Editing a minibinder against a diguanylate cyclase domain

The target is a diguanylate cyclase (GGDEF) domain-containing protein from Paucidesulfovibrio gracilis.

Target sequence: MDRIDHALARVARYGNRAGLLCLDINTFRSVNESLGLDVGDQVLREAGQRIQSSLREMDTAARMGDDEFVVVLQDIEDADEAVSVGQRIRKSLGRPFAACGTICRELVVSIGISVCPEHGTTVDALLKKADQAMYRAKRHKQGGVALWEDLLVV

Starting binder sequence: MTKKERRKKSQKIDKKYIRKFLKEVIKSVQTGNKNYAEADKIIEEAKKELGPDNEFFSFSFFKR

Modelled complex:
């Protein structure tokens, strides 16, 4: 009923979507090894602040591992919006870090993206597909942003 | 508790709550109901479980 009562043409054409970004900091182990764990923790704190500054109030981020993060985007219009956010995060993390003092270190980032409902309507499906896209982006030394796609298409 | 153990605990808590958060967001997409209050409750629960003396960085710094 609610879907039917609220601008059905608009929902059918422009219904709200959610985006899930899986993010891997390709170079973080190198930061810890060359600069130590305390500096590495400072870099991660700055990285978190930059990611958070790239997000809207309803969006959120969480850490999934030492160098892996996820971002959840609420109420996006389409996959292009999710890709734009991913590119903004990657660009922001690619700038030198002040926490490194005289040693400016840029982070190389790989980001995989899945979109609800197009890529799934369960937590596990969206996480799996974003992770798959992220690992595809990792094939490049400079990282990148990749939207999940079905590789079975001929 | 060692630094490594505290880091693993924080990551486990983050994994738990990001999955809860994502589930609520999926529900919002499927129903068309933009209920941000439930998502905010999940964030507040995560902050409480992480605690005030977490030495390790955590993205539980959700937007404020």

All structures and outcomes here come from computational prediction rather than measurement, so real binding may differ.

1. Problem: Binder D14, in the helix, only grazes target A62 and R63. How does D14T compare with the parent, the best design so far? Solution: Predicted affinity increases, and the edit is carried forward. T14 grazes the same residues plus target M64, while binder I18 loses contact with target V72. Such light contacts explain little, but a neutral side chain may suit the nonpolar A62 and M64 better than a carboxylate.

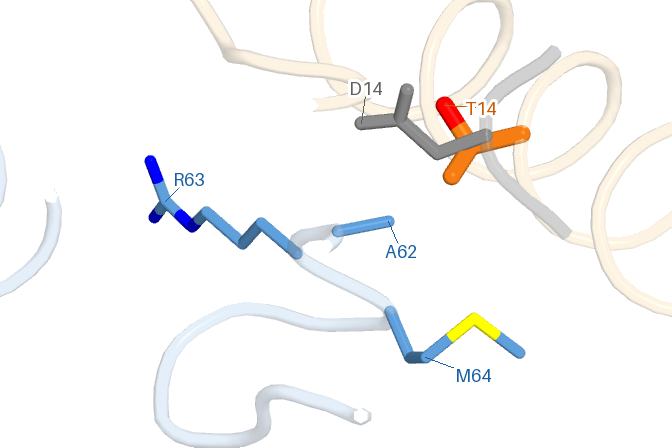
Binder edit D14T near target A62, R63 and M64, with the old side chain gray, the new one orange and target residues blue. Only one of the repeated predictions is pictured each time, with dashes for its possible hydrogen bonds; only those that persist from model to model count as bonds in the text.

2. Problem: In the binder helix, K15 rests against target M64. What does K15R do? Solution: Predicted binding is essentially unchanged, so the parent stays. Arginine keeps the contact and adds a hydrogen bond to the M64 backbone, which may merely replace one with water.

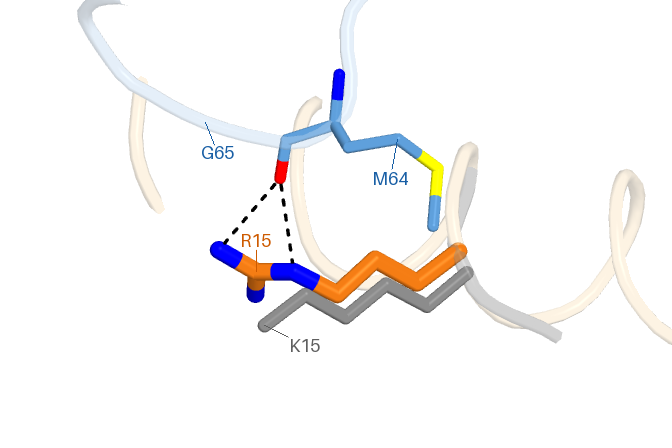
Binder edit K15R with target M64 and G65.

3. Problem: The binder's helical Q30 touches target T121, while in its loops F57 brushes target R63 and R64 lies against target E57 and M58. What follows from Q30L, F57D and R64Y together? Solution: Predicted affinity is about the same, and none is kept. L30 still meets T121, D57 has no stable partner, and Y64 shifts to target Q52. Individual gains and losses could be cancelling.

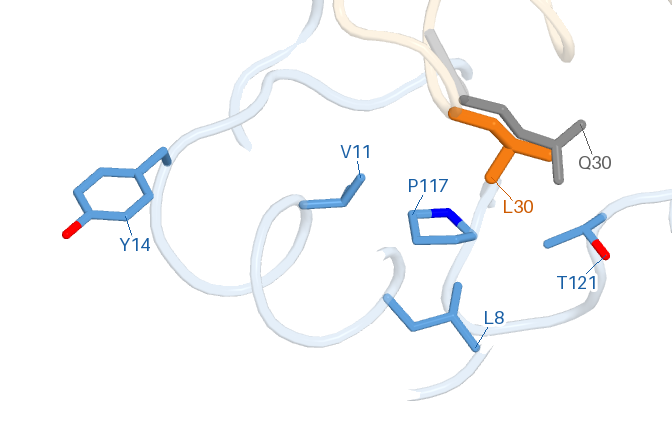
Binder edit Q30L with target L8, V11, Y14, P117 and T121.

4. Problem: Binder K23 leans from the helix onto target V123. Does K23R matter? Solution: Predicted binding holds level, and lysine stays. Arginine makes only faint contact with V123, suggesting that this contact contributes little.

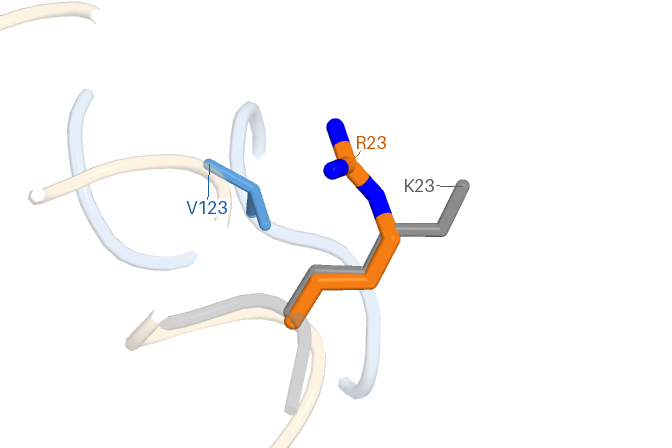
Binder edit K23R with target V123.

5. Problem: S60, in the binder's short strand, hydrogen-bonds to the backbone of target A61. How does S60G fare? Solution: There is no real change in predicted affinity, and the parent stands. Glycine only skims target A61 and A62, and binder Q11 loses its hydrogen bond to target D66. The serine's bond appears dispensable in this parent.

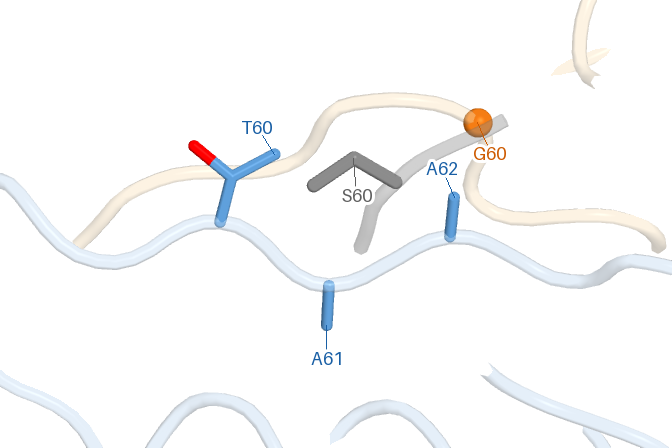
Binder edit S60G with target T60, A61 and A62.

6. Problem: Binder S58, in the strand, grazes target R63. In the following loop, F61 grazes target A61 and F62 contacts target Q52. What do S58L, F61V and F62K do together? Solution: The combination is predicted to strengthen binding and becomes the parent. L58 lies lightly by target A61 and A62, V61 nestles against target L55, R56 and E57, and K62 pairs backbone to backbone with E57. Binder F57 gains a backbone hydrogen bond with target R63, and binder F59 reaches Q52. The segment seems to settle better along the target's strand edge, though no single edit can be credited.

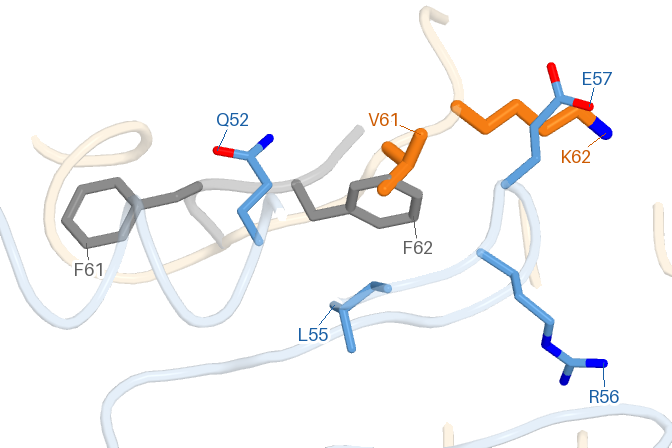
Binder edits F61V and F62K with target Q52, L55, R56 and E57, the old binder overlaid on the new pose.

7. Problem: The binder's helical K3 forms a salt bridge with target D41, and its F57 lies against target R63. Its strand residue F59 contacts target G48, Q52, A61 and F69. What is the effect of K3R, F57Y and F59I? Solution: Predicted binding is much as before, and the edits are dropped. R3 bridges to target D38 as well as D41, Y57 keeps only the backbone bond to R63, and I59 retains all of the phenylalanine's partners. These conservative swaps seem to preserve what matters.

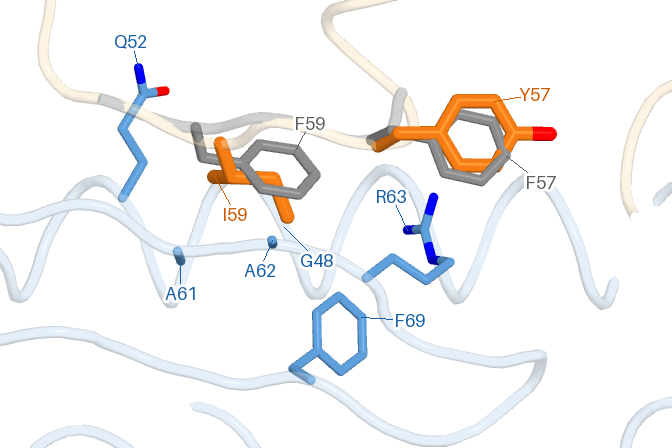
Binder edits F59I and F57Y with target G48, Q52, A61, A62, R63 and F69.

8. Problem: Binder K3 pairs with target D41. What about K3R alone? Solution: Predicted affinity hardly moves, so K3 remains. Arginine reaches both target D38 and D41 and touches target L37. Salt bridges near a helix end are often exposed to water, which may limit their value.

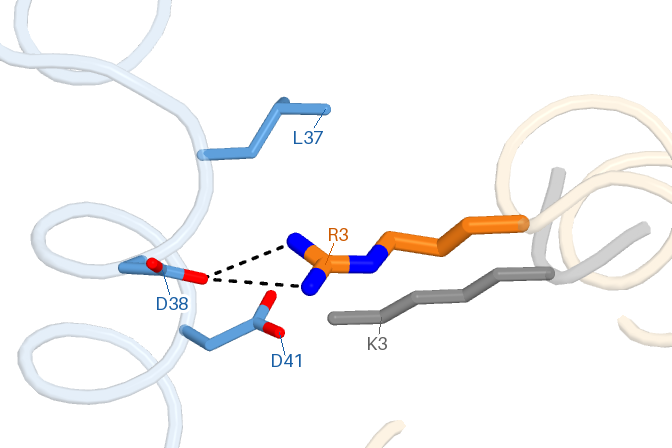
Binder edit K3R with target L37, D38 and D41.

9. Problem: In the binder helix, I26 sits among target C116, T121, T122, V123 and L126. Binder F59 occupies the site by target F69 and bonds to the A61 backbone, while binder K62 pairs with target E57. How do I26Y, F59Q and K62R fare? Solution: Predicted affinity decreases, and the parent is retained. Y26 trades T121 for target A18. Q59 gives up the phenylalanine's contacts, leaving a backbone hydrogen bond to target Q52. R62 merely brushes E57, and binder F57 loses its backbone bond to target R63. A polar glutamine at a largely nonpolar site is a plausible cause, but the other edits may share the blame.

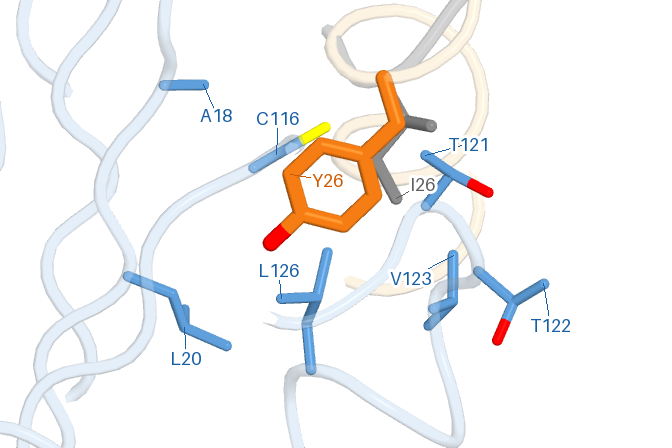
Binder edit I26Y with target A18, L20, C116, T121, T122, V123 and L126.

10. Problem: L58, in the binder strand, lightly touches target A61 and A62. What does L58H do? Solution: It is predicted to diminish binding, so leucine stays. H58 lies against A61 and pairs with its backbone, but three binder neighbours lose out: F56 leaves target R45, F57 loses its backbone bond to target R63, and F59 leaves target G48. Histidine probably shifts the strand at a cost greater than the new bond repays.

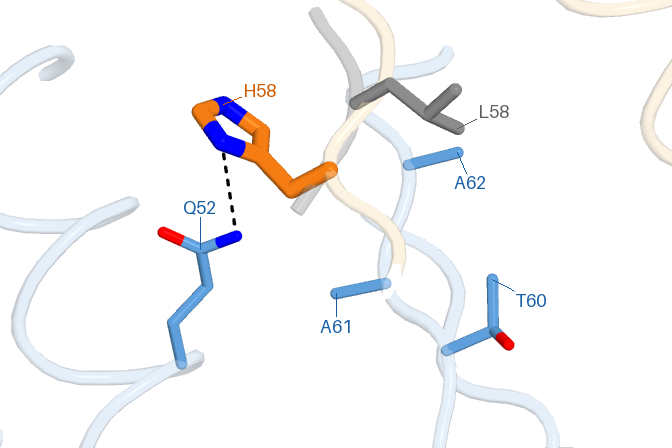
Binder edit L58H with target Q52, T60, A61 and A62.

11. Problem: Binder I18 extends from the helix to target A62 and M64. Does I18M make a difference? Solution: Predicted binding is effectively unchanged, and the edit is set aside. Methionine keeps both contacts and adds target T60. Either hydrophobic side chain seems to cover this patch adequately.

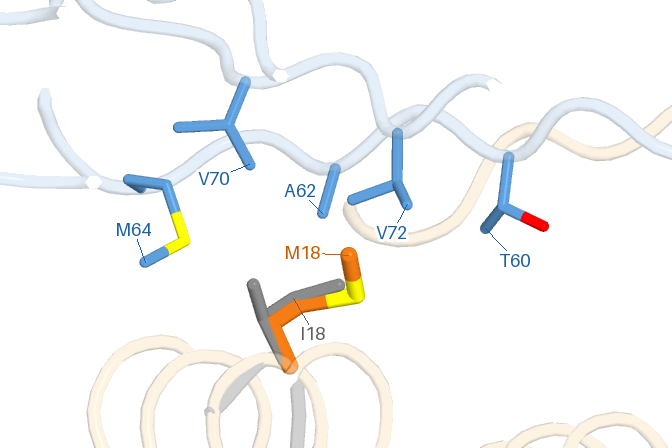
Binder edit I18M with target T60, A62, M64, V70 and V72.

12. Problem: In the binder helix, K9 has no lasting target contact and F21 rests on target T60 and V72. Binder F57 adjoins target R63. What comes of K9R, F21Y and F57Y? Solution: Predicted affinity stays near the parent's, and nothing is adopted. R9 remains unengaged and Y57 behaves like phenylalanine. Y21 keeps its contacts and hydrogen-bonds to target T60 and Q74, but binder V61 slips off target L55 and R56, possibly offsetting any gain.

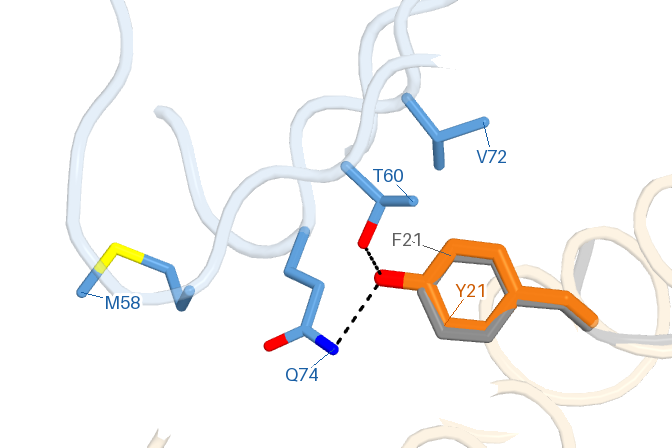
Binder edit F21Y with target M58, T60, V72 and Q74.

13. Problem: Binder F59 contacts target G48, Q52, A61 and F69. How does F59I do alone? Solution: With predicted binding about equal, F59 stays. Isoleucine preserves those contacts and the backbone bond to A61, although binder F57 no longer leans on target R63. The site apparently accepts hydrophobic bulk without a ring.

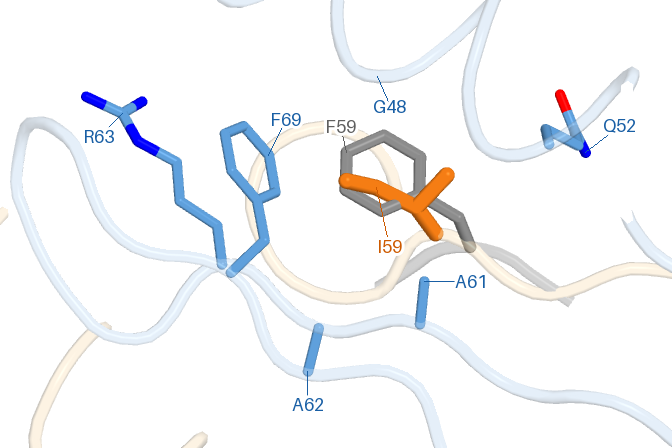
Binder edit F59I with target G48, Q52, A61, A62, R63 and F69.

14. Problem: Binder F57 lies against target R63 and bonds to its backbone. What does F57Y do alone? Solution: Predicted affinity is comparable, and the parent carries on. Tyrosine keeps both interactions, and its hydroxyl seems to find no target partner.

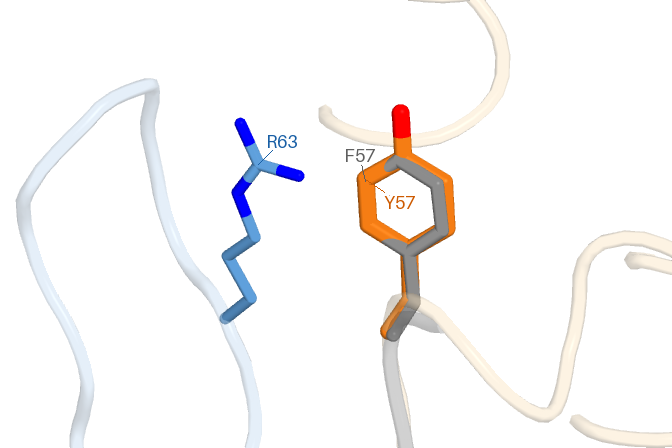
Binder edit F57Y with target R63.

15. Problem: Along the binder helix, K3 pairs with target D41, Q11 touches target G65 and hydrogen-bonds to D66, and I26 sits between target C116 and L126. What happens with K3Y, Q11F and I26T? Solution: Predicted binding is roughly unchanged, and the edits are discarded. Y3 loses the salt bridge, T26 retains only target C116 and T121, and F11 spreads across the target from R63 to D66. The ring may compensate for the losses, or the lost contacts may matter little.

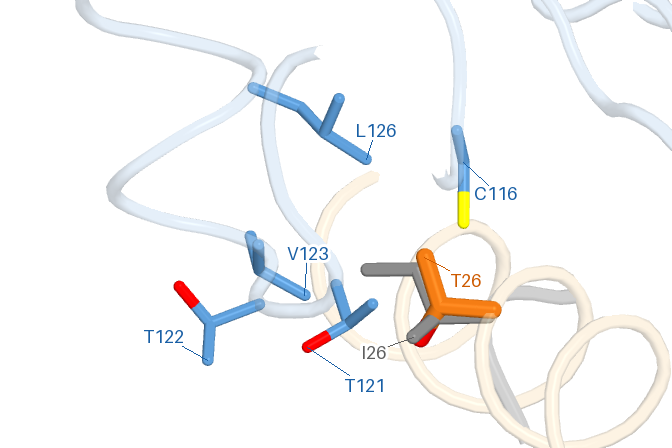
Binder edit I26T with target C116, T121, T122, V123 and L126.

16. Problem: Binder K15 still rests on target M64. What does K15R do in the parent from step 6? Solution: Predicted affinity again shows no clear shift, and lysine is kept. As in step 2, arginine adds a hydrogen bond to the M64 backbone, apparently of little net worth.

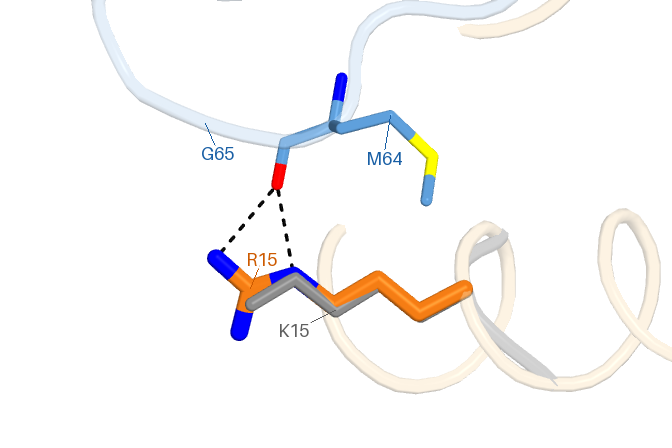
Binder edit K15R with target M64 and G65.

17. Problem: In the binder strand, S60 now makes a backbone hydrogen bond to target Q52. What is the effect of S60Y? Solution: Predicted affinity is lower, so serine remains. Y60 keeps that bond and gains contact with target T60, while binder F57 stops leaning on target R63. That loss was harmless in step 13, so the contacts do not explain the drop. Since glycine was tolerated in an earlier parent, tyrosine may simply be too bulky.

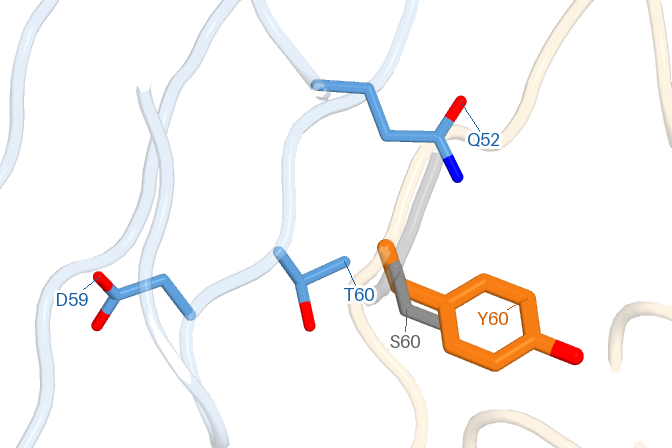
Binder edit S60Y with target Q52, D59 and T60.

The best design comes from step 6 and carries D14T, S58L, F61V and F62K. Its predicted affinity is far higher than that of the starting binder, and its interface is modelled with confidence.

Final binder sequence: MTKKERRKKSQKITKKYIRKFLKEVIKSVQTGNKNYAEADKIIEEAKKELGPDNEFFLFSVKKR

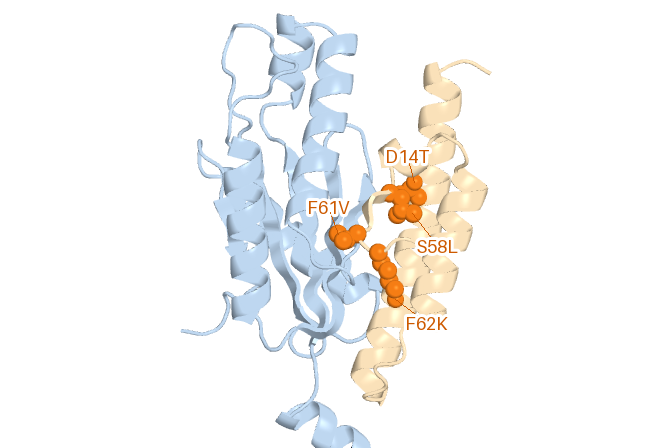
The final complex, with the target pale blue, the binder pale orange and side chains that differ from the start as orange spheres.

For this target, the predictions favor a helix with a hydrophobic face. Binder I18, F21, L22, V25, I26 and V29 cover a surface that includes target L20, A62, M64, V72, C116 and V123. Neutral threonine is preferred to aspartate at binder position 14. Binder K3, R7, R19 and K34 supply positive partners for target D41, D124 and D75, though swapping lysine for arginine at binder position 3, 15 or 23 brings no predicted gain.

The predictions also favor a short strand and its flanking loops, with backbone bonds from binder positions 57, 59 and 62 to target R63, A61 and E57. This segment does best with leucine at 58, phenylalanine or isoleucine at 59, a small residue at 60, and valine and lysine at 61 and 62, and it accepts phenylalanine or tyrosine at 57. They argue against histidine at 58, tyrosine at 60, and the combination of I26Y, F59Q and K62R.